The target is the molybdopterin synthase sulfur carrier subunit from Staphylococcus.

Target sequence: MQILYFAELKEILKKNTEIIEINDSISVKQLKETINAKYPEVSEKTYQIAVNEEFVQDNDTVKNMDIVALIPPVSGG

Starting antibody Fv, with heavy (HC) and light (LC) chains each numbered sequentially: VH: EVQLQQSGAELVRPGASVKLSCTASGFTSKFYLMHWVKQRPEQGLEWIGRILPVAGLAEYDPSFQGKATITADTSSNTAYLELSSLTSEDTAVYYCTRSKLFTEELVEYWGQGTSVTVSS VL: DIQMTQSPASLSASVGETVTITCRASGNIDDYLAWYQQKQGKSPQLLVYNADNLADGVPSRFSGSGSGTQYSLKINSLQPEDFGSYYCQHILGEDSYTFGGGTKLEVK

Co-folded model of the target and the binder:
Amino acid sequence: MQILYFAELKEILKKNTEIIEINDSISVKQLKETINAKYPEVSEKTYQIAVNEEFVQDNDTVKNMDIVALIPPVSGG
Amino acid sequence: EVQLQQSGAELVRPGASVKLSCTASGFTSKFYLMHWVKQRPEQGLEWIGRILPVAGLAEYDPSFQGKATITADTSSNTAYLELSSLTSEDTAVYYCTRSKLFTEELVEYWGQGTSVTVSS
Amino acid sequence: DIQMTQSPASLSASVGETVTITCRASGNIDDYLAWYQQKQGKSPQLLVYNADNLADGVPSRFSGSGSGTQYSLKINSLQPEDFGSYYCQHILGEDSYTFGGGTKLEVK
């Protein structure tokens, strides 16, 4: 899957995008756990996850071929 | 049927501000990036910045920090570029352009451009 | 920030010739590079995305190539409608979307 990073996530990680390979599919919860394990520096950050033109919840599925956006909230809001 | 329609030409005085608009039609996704690009007469293209309207997140080229403010109104599918403290260096054609968030594809759609002329 | 150095700045060629325009990035851009054509008085148009993919409707005489920091646009058998300005741009993978300085392609 391809991950897109925005705003503070992009600044902390020093990258806009990354490819992470997964076995067929994982849950959004498992995706968050994968990111937190790989990048402890973002584990306390708040962000929404969007996949396939929709914001998704923890129980939703992400496929290996998906593009996934991690969208932090607007600053000051 | 897919298009980006920009606001009309502007003739403005030095020191004033101007706000340009770019309205998208024929698009169905709220997950897109809107970019602004400057082209001075007989010069190349300069990337100003972009906005992710669904989140209200704008980013700028460092050379446009403090000069440009990019905003969007998702209900009208319109992005805005505000330029402050205008000088002759701001005389240019300004383009909006749109890229899809969830494809690797492209800045495929360009607005027709808005001419801004700064003169005394 | 990634800087894009495009060459040549201007190029004269005859119809039927093959031309090559180059773009060099100051650091690796992982094929996140686009090529645009701009005819005088018109908006830019996408030719190539992700270094080597032709945009829809672009003639097959156009091709993009390269990797890492060095990229090229090639136009085989130049046609009268190909004269104009060409720009490379670093897209996606950086904070800034920097354009190259441009190449003006003129008829000899």
């Amino acid at each position: 899957m391809q991950i897109l990073y925005f705003a503070e996530l992009k600044e902390i990680l020093k990258k806009n995008t990354e490819i992470i390979e997964i076995n067929d599919s994982i849950s959004v919860k498992q995706l968050k756990e994968t990111i937190n394990a790989k990048y402890p520096e973002v584990s306390e950050k708040t962000y929404q996850i969007a996949v396939n033109e929709e914001f998704v919840q923890d129980n939703d599925t992400v496929k290996n071929m998906d593009i996934v956006a991690l969208i932090p909230p607007v600053s000051g809001g | 049927e897919v298009q980006l329609q920009q606001s009309g030409a502007e003739l403005v005085r030095p020191g004033a501000s101007v706000k340009l608009s770019c309205t998208a039609s024929g698009f169905t996704s709220k997950f897109y990036l809107m970019h602004w690009v400057k082209q001075r007469p007989e010069q190349g293209l300069e990337w100003i910045g972009r906005i992710l309207p669904v989140a209200g997140l704008a980013e700028y080229d460092p050379s446009f920090q403090g000069k440009a403010t990019i905003t969007a109104d998702t209900s009208s599918n319109t992005a805005y570029l505000e330029l402050s403290s205008l000088t002759s260096e701001d005389t240019a054609v300004y383009y909006c352009t749109r890229s899809k968030l969830f494809t690797e594809e492209l800045v495929e759609y360009w607005g027709q451009g808005t001419s801004v002329t700064v003169s005394s | 920030d990634i800087q894009m150095t495009q060459s040549p700045a201007s190029l004269s060629a005859s119809v039927g010739e093959t031309v090559t325009i180059t773009c060099r990035a100051s650091g690796n851009i992982d094929d996140y590079l686009a090529w645009y054509q701009q005819k005088q008085g018109k908006s830019p148009q996408l030719l190539v995305y992700n270094a080597d993919n032709l945009a829809d409707g672009v003639p097959s005489r156009f091709s993009g190539s390269g990797s890492g920091t060095q990229y090229s646009l090639k136009i085989n058998s130049l046609q009268p409608e190909d004269f104009g300005s060409y720009y490379c741009q670093h897209i996606l993978g950086e904070d800034s979307y920097t354009f190259g300085g441009g190449t003006k392609l003129e008829v000899k």

All structures and binding effects described here are computed, and none has been measured.

## Trial 1

The substitutions are L to I at HC positions 52 and 101. HC L52 rests against target F6 and I71, and HC L101 against target L4 and F6. In the computational screen, the pair is predicted to weaken binding, so the starting design remains the baseline. The variant cannot be placed reliably on the target. Isoleucine branches closer to the backbone than leucine and may fit this hydrophobic patch less well.

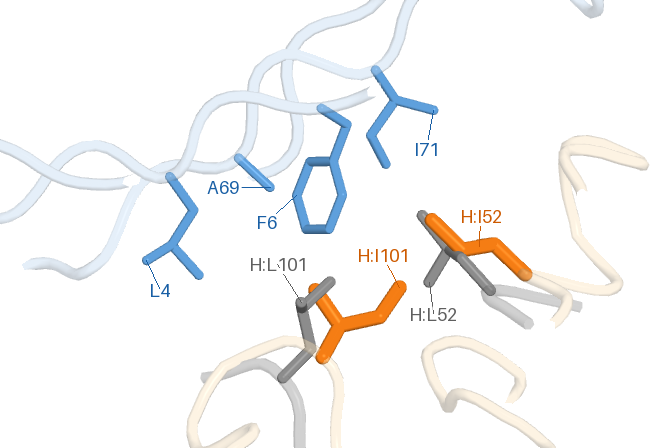
L to I at HC positions 52 and 101 beside target L4, F6, A69 and I71, with old side chains gray, new ones orange and target residues blue. The close-ups each come from a single predicted structure, whose polar contacts are dashed; the discussion ignores those that don't recur across predictions.

## Trial 2

This trial combines T to S at HC position 103 with E to Y at LC position 94. HC T103 grazes target I67, and LC E94 only brushes target K10 and N16. The model expects binding to rise, and both substitutions enter the baseline.

HC S103 stays marginal, whereas LC Y94 lies against target L4, F6 and N16 and hydrogen-bonds to the N16 backbone. LC D95 also gains a hydrogen bond to target N16. Burial of the aromatic ring is a plausible explanation, although neither substitution is tested alone.

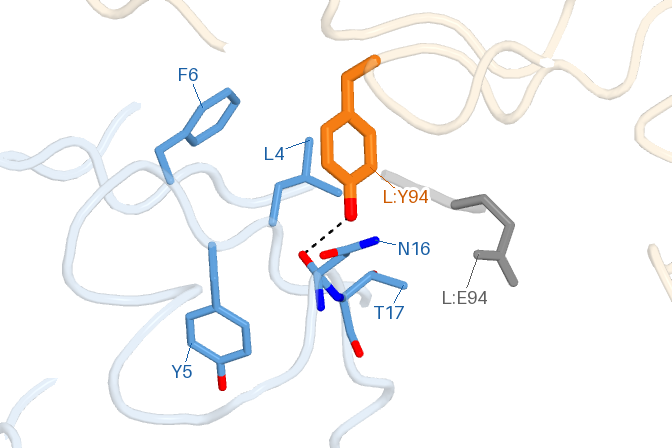
E to Y at LC position 94 with target L4, Y5, F6, N16 and T17, the old binder overlaid on the new pose.

## Trial 3

E to R at HC position 105 reverses the charge of a CDR-H3 residue with no lasting target contact. Against the baseline, the variant roughly ties on predicted affinity and is not kept. The arginine also stays clear of the target, which probably explains the tolerance. LC D95 loses its packing against target N16 at no evident cost.

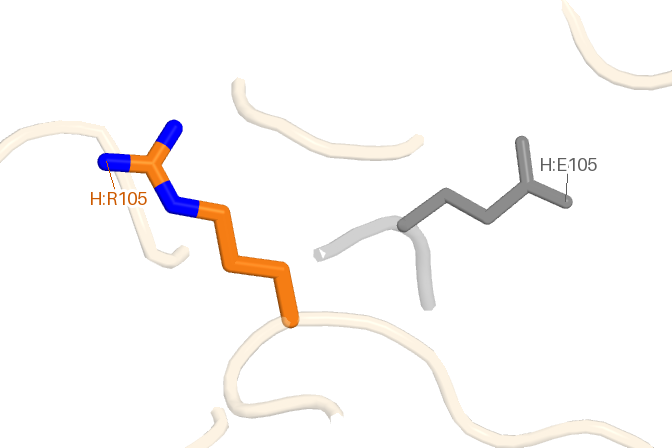
E to R at HC position 105, the old binder overlaid on the new pose, with no target residue near enough to draw.

## Trial 4

S to E at HC position 99 alters another CDR-H3 residue that does not engage the target. The substitution is predicted to make the antibody bind better and joins the baseline.

HC E99 makes no stable contact either, so the effect appears indirect. HC L33, L57 and E59 gain packing against target F6, P72 and K10, respectively, and HC R50 no longer sits near the like charge of target K10. These changes may outweigh the loss of the LC D95 salt bridge to target K10 and the LC Y94 contact with target L4.

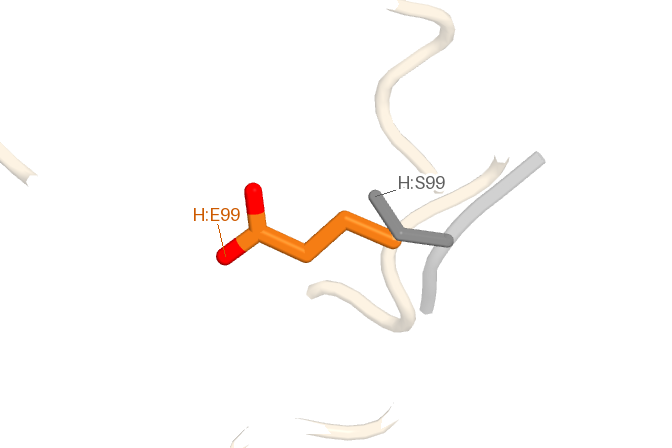
S to E at HC position 99, with no target residue near enough to draw.

## Trial 5

D to N at LC position 31 removes a negative charge from CDR-L1, at a site without persistent target contact. Binding holds about steady, per the model, and the baseline is unchanged. The asparagine forms no contact, suggesting that this charge matters little.

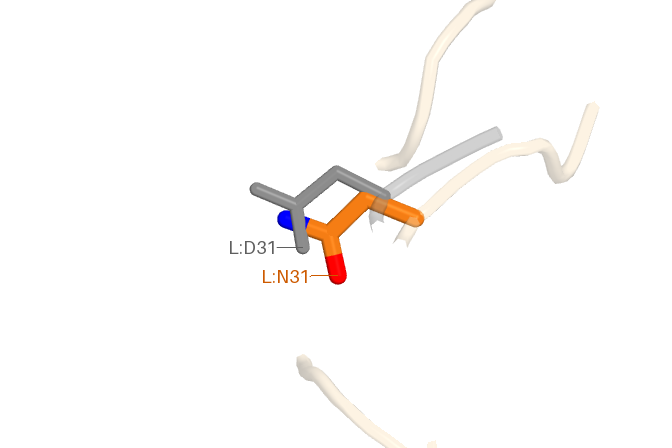
D to N at LC position 31, with no target residue in drawing range.

## Trial 6

The modeled change is K to W at HC position 30, where the lysine lightly touches target F55. It appears to impair binding severely and is dropped. The tryptophan finds no stable partner. Elsewhere, HC F102 gains contact with target N52 and LC L92 loses contact with target N16, small shifts that do not explain so large an effect.

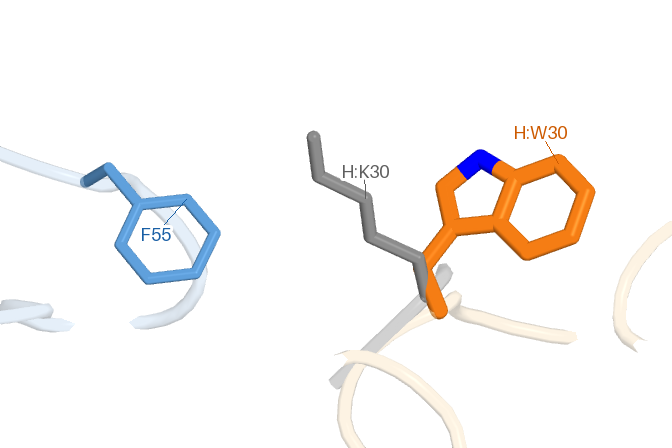
K to W at HC position 30 beside target F55.

## Trial 7

L to I at HC position 52 is now made alone, replacing the CDR-H2 leucine that spans target F6 and I71. The screen predicts much weaker binding, and the leucine stays.

HC I52 reaches target F6 but not I71. HC L33, HC L57 and LC L92 also lose packing against target F6, P72 and N16, respectively. Since the two side chains are equal in size and similarly hydrophobic, shape is the likely cause.

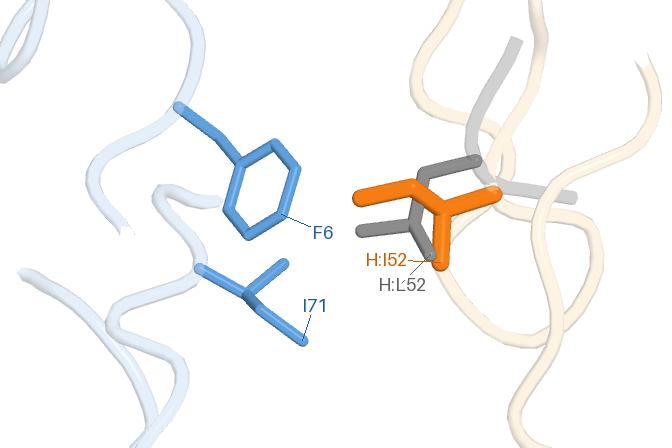
L to I at HC position 52 beside target F6 and I71.

## Trial 8

F to V at HC position 102 is paired with Y to H at LC position 32. HC F102 covers target A50, V51, E53, I67 and A69, while LC Y32 leans on target T17. The model expects binding to fall sharply, and neither substitution is kept. No dependable pose emerges. Valine is probably too small to cover the same largely nonpolar surface, but the histidine may contribute too.

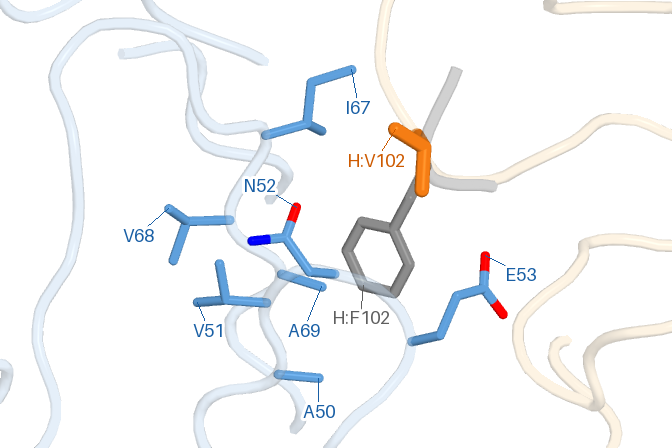
F to V at HC position 102, the variant overlaid on the earlier pose, with target A50, V51, N52, E53, I67, V68 and A69.

## Trial 9

S to R at HC position 29 replaces a CDR-H1 serine that hydrogen-bonds to target E53. Against the baseline, the variant loses heavily on predicted affinity and is set aside.

The arginine lies against target N52 without forming a salt bridge to E53, and the pose shifts. HC V54 picks up target E53, but HC F31 loses target A50, E54 and F55, and HC R50 approaches the positive target K10. The long side chain seems to be accommodated at the expense of neighboring aromatic packing.

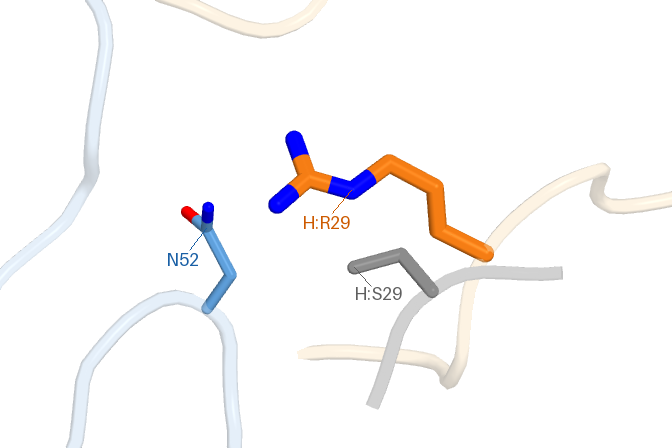
S to R at HC position 29 with target N52, the old binder overlaid on the new pose.

## Trial 10

The substitutions are L to M at HC position 33 and L to W at HC position 57. HC L33 contacts target F6, and HC L57 sits against target loop residues A7, P72 and V74. Together they are predicted to make the antibody bind far worse, so both leucines remain.

HC W57 contacts target F6, A7 and V74 and hydrogen-bonds to the P72 backbone. However, HC M33 disengages, and HC E59, HC L101 and LC Y94 lose packing against target K10, L4 and K15, respectively. These scattered losses may outweigh the local gains.

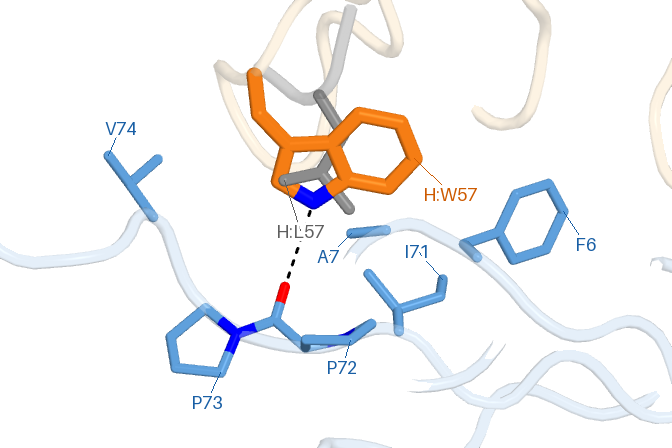
L to W at HC position 57 among target F6, A7, I71, P72, P73 and V74.

## Trial 11

This trial makes L to G at LC position 92 and Y to K at LC position 94. LC L92 rests on target N16 and T17. In the current baseline, LC Y94 lies along target K10, K14 and K15, with a backbone hydrogen bond to K10. Binding drops steeply, per the model, and the baseline stands.

LC G92 scarcely reaches target N16, while LC K94 contacts target K14 and forms a salt bridge with E11. The new charge pair apparently cannot replace the packing of the leucine and the aromatic ring.

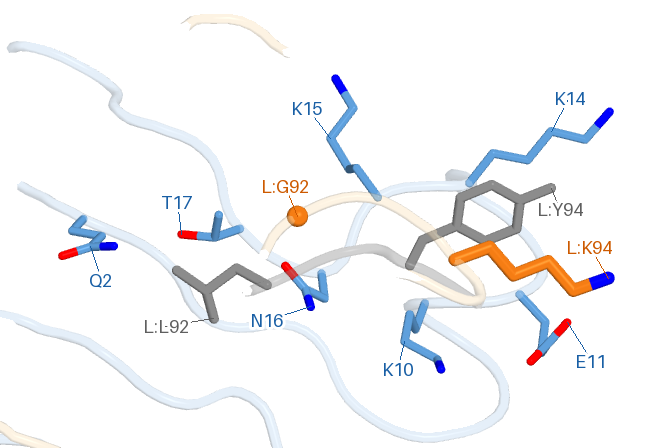
L to G at LC position 92 and Y to K at LC position 94, with target Q2, K10, E11, K14, K15, N16 and T17.

## Trial 12

Modeled here are L to M at HC position 101 and G to L at LC position 93. HC L101 touches target L4, and LC G93 makes a backbone hydrogen bond to target N16. The pair appears to impair binding greatly and is discarded.

HC M101 contacts target F6 instead of L4, and LC L93 lacks the hydrogen bond. The packing gained in trial 4 disappears, and HC R50 again nears target K10. CDR-L3 may need the backbone freedom of glycine, though the two effects cannot be separated.

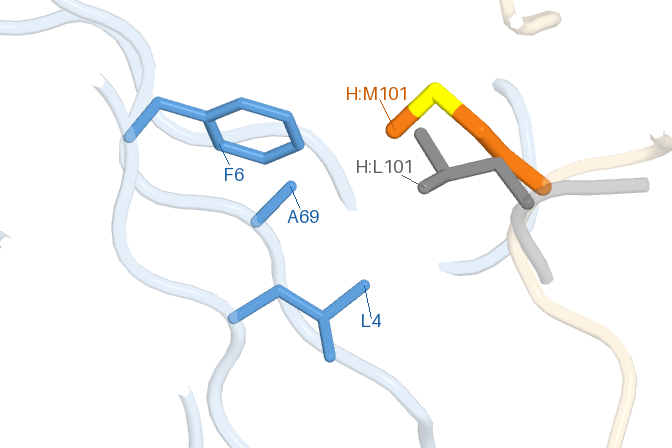
L to M at HC position 101 beside target L4, F6 and A69.

## Trial 13

F to Y at HC position 31 adds a hydroxyl to a ring nestled against target A50, E53, E54 and F55. Computation predicts far weaker binding, and the phenylalanine is retained. The variant has no reliable pose from which to read contacts. The site may lack either room or a hydrogen-bond partner for the hydroxyl.

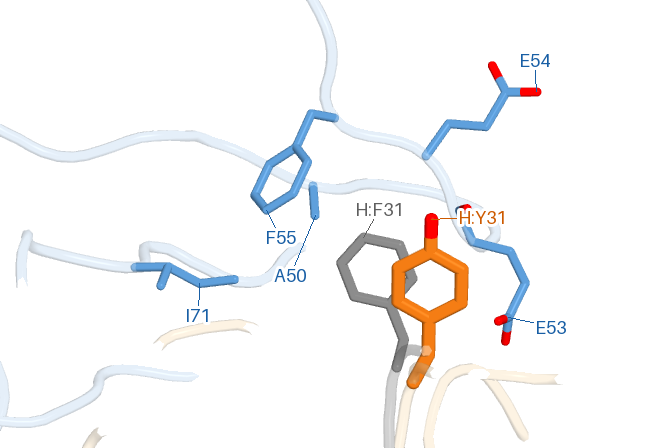
F to Y at HC position 31, the variant overlaid on the earlier pose, with target A50, E53, E54, F55 and I71.

## Trial 14

G to D at HC position 56 accompanies Y to D at LC position 94. HC G56 skims target V74, and LC Y94 lines target K10, K14 and K15. The model expects a large fall in binding, and neither is carried forward.

HC D56 remains peripheral. LC D94 keeps the backbone hydrogen bond to target K10 but loses the packing and forms no salt bridge. HC L33 also loses target F6. Together with trials 2 and 11, this suggests that a broad ring suits LC position 94 better than either charge, although each comparison includes a second substitution.

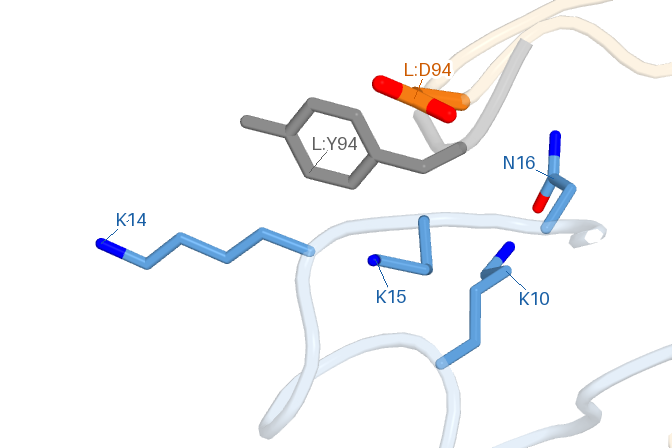
Y to D at LC position 94 beside target K10, K14, K15 and N16.

## Trial 15

The substitutions are Y to L at LC position 32 and Y to W at LC position 97. LC Y32 contacts target T17, and LC Y97 just reaches target N16. The variant loses to the baseline on predicted affinity and is not adopted. Neither new side chain holds a target contact, and LC L92 comes away from target N16 and T17. One or both tyrosines may help position the light-chain loops.

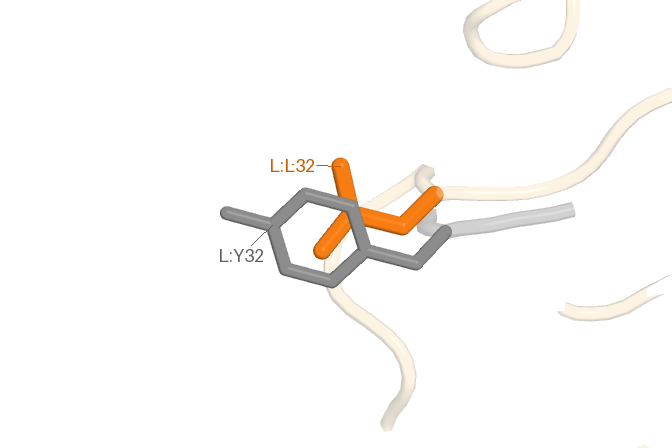
Y to L at LC position 32, the old binder overlaid on the new pose, with no target residue near enough to draw.

## Trial 16

S to E at HC position 29 is combined with K to P at HC position 100. HC S29 hydrogen-bonds to target E53, while HC K100 has no regular target partner. The pair is predicted to make the antibody bind better, and both enter the baseline.

HC E29 trades the hydrogen bond for packing against target E53, despite their like charges. HC K30 and F31 gain backbone hydrogen bonds to target E53, and HC F31 also reaches target I71. As in trial 9, the placement of CDR-H1 seems to matter more than charge pairing. HC P100 makes no stable contact but may stiffen CDR-H3, so either substitution could be responsible.

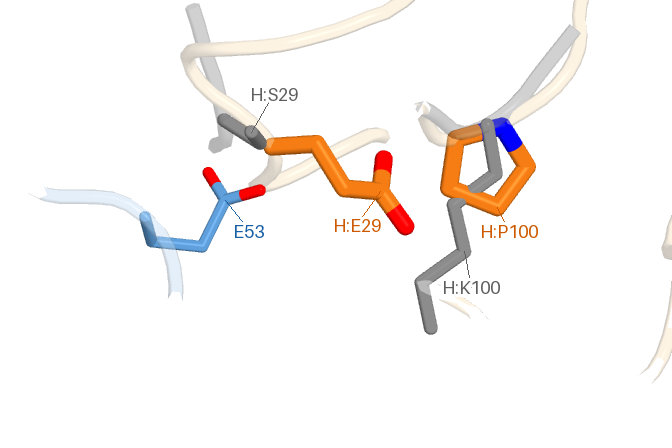
S to E at HC position 29 and K to P at HC position 100, with target E53.

## Trial 17

This trial makes L to N at HC position 57 and L to V at LC position 92. HC L57 covers target A7, P72 and V74, and LC L92 covers target N16 and T17. Binding drops sharply, per the model, and the baseline is retained.

HC N57 only grazes target F6 and A7. LC V92 makes a backbone hydrogen bond to target N16 but lacks the leucine's packing. LC D95 regains its salt bridge to target K10, while HC R50 moves near that same positive charge. Reduced nonpolar contact at the substituted sites is the likely cost.

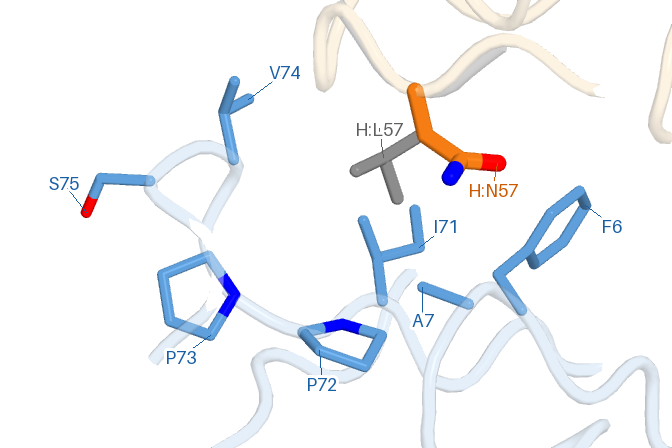
L to N at HC position 57 among target F6, A7, I71, P72, P73, V74 and S75.

## Final design and target preferences

The best design is the trial 16 variant, predicted to bind far better than the start and modeled with a confident interface. It carries S to E at HC positions 29 and 99, K to P at HC position 100, T to S at HC position 103, and E to Y at LC position 94.

Final sequence: VH: EVQLQQSGAELVRPGASVKLSCTASGFTEKFYLMHWVKQRPEQGLEWIGRILPVAGLAEYDPSFQGKATITADTSSNTAYLELSSLTSEDTAVYYCTREPLFSEELVEYWGQGTSVTVSS VL: DIQMTQSPASLSASVGETVTITCRASGNIDDYLAWYQQKQGKSPQLLVYNADNLADGVPSRFSGSGSGTQYSLKINSLQPEDFGSYYCQHILGYDSYTFGGGTKLEVK

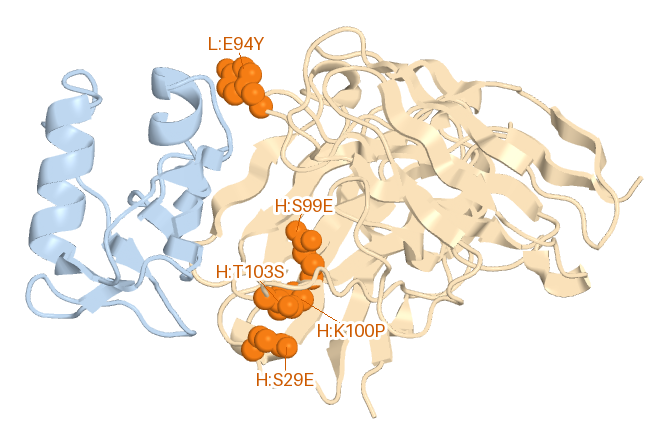
The whole final complex, with the target pale blue, the binder pale orange and side chains that differ from the start as orange spheres.

The predictions favor a closely fitted hydrophobic center. Leucines at HC positions 33, 52 and 101 surround target F6 and extend to L4 and I71, while HC L57 covers target A7, P72 and V74. Phenylalanines at HC positions 31 and 102 share the surface around target A50 and E53.

At the edges, the favored design offers CDR-H1 backbone hydrogen bonds to target E53 and an acidic HC E59 to target K10, with the charge of HC R50 kept away from that lysine. Tyrosine at LC position 32, leucine at 92, glycine at 93 and tyrosine at 94 engage the target between K10 and T17. Glutamate at HC position 99 is favored without any stable contact of its own.

The predictions argue against even conservative changes in the center, notably isoleucine at HC position 52 and tyrosine at HC position 31, and against arginine at HC position 29 or tryptophan at HC position 30. On the less direct evidence of paired substitutions, they also disfavor trading well-packed leucines and aromatic rings for smaller, polar or charged side chains, even where a new salt bridge forms.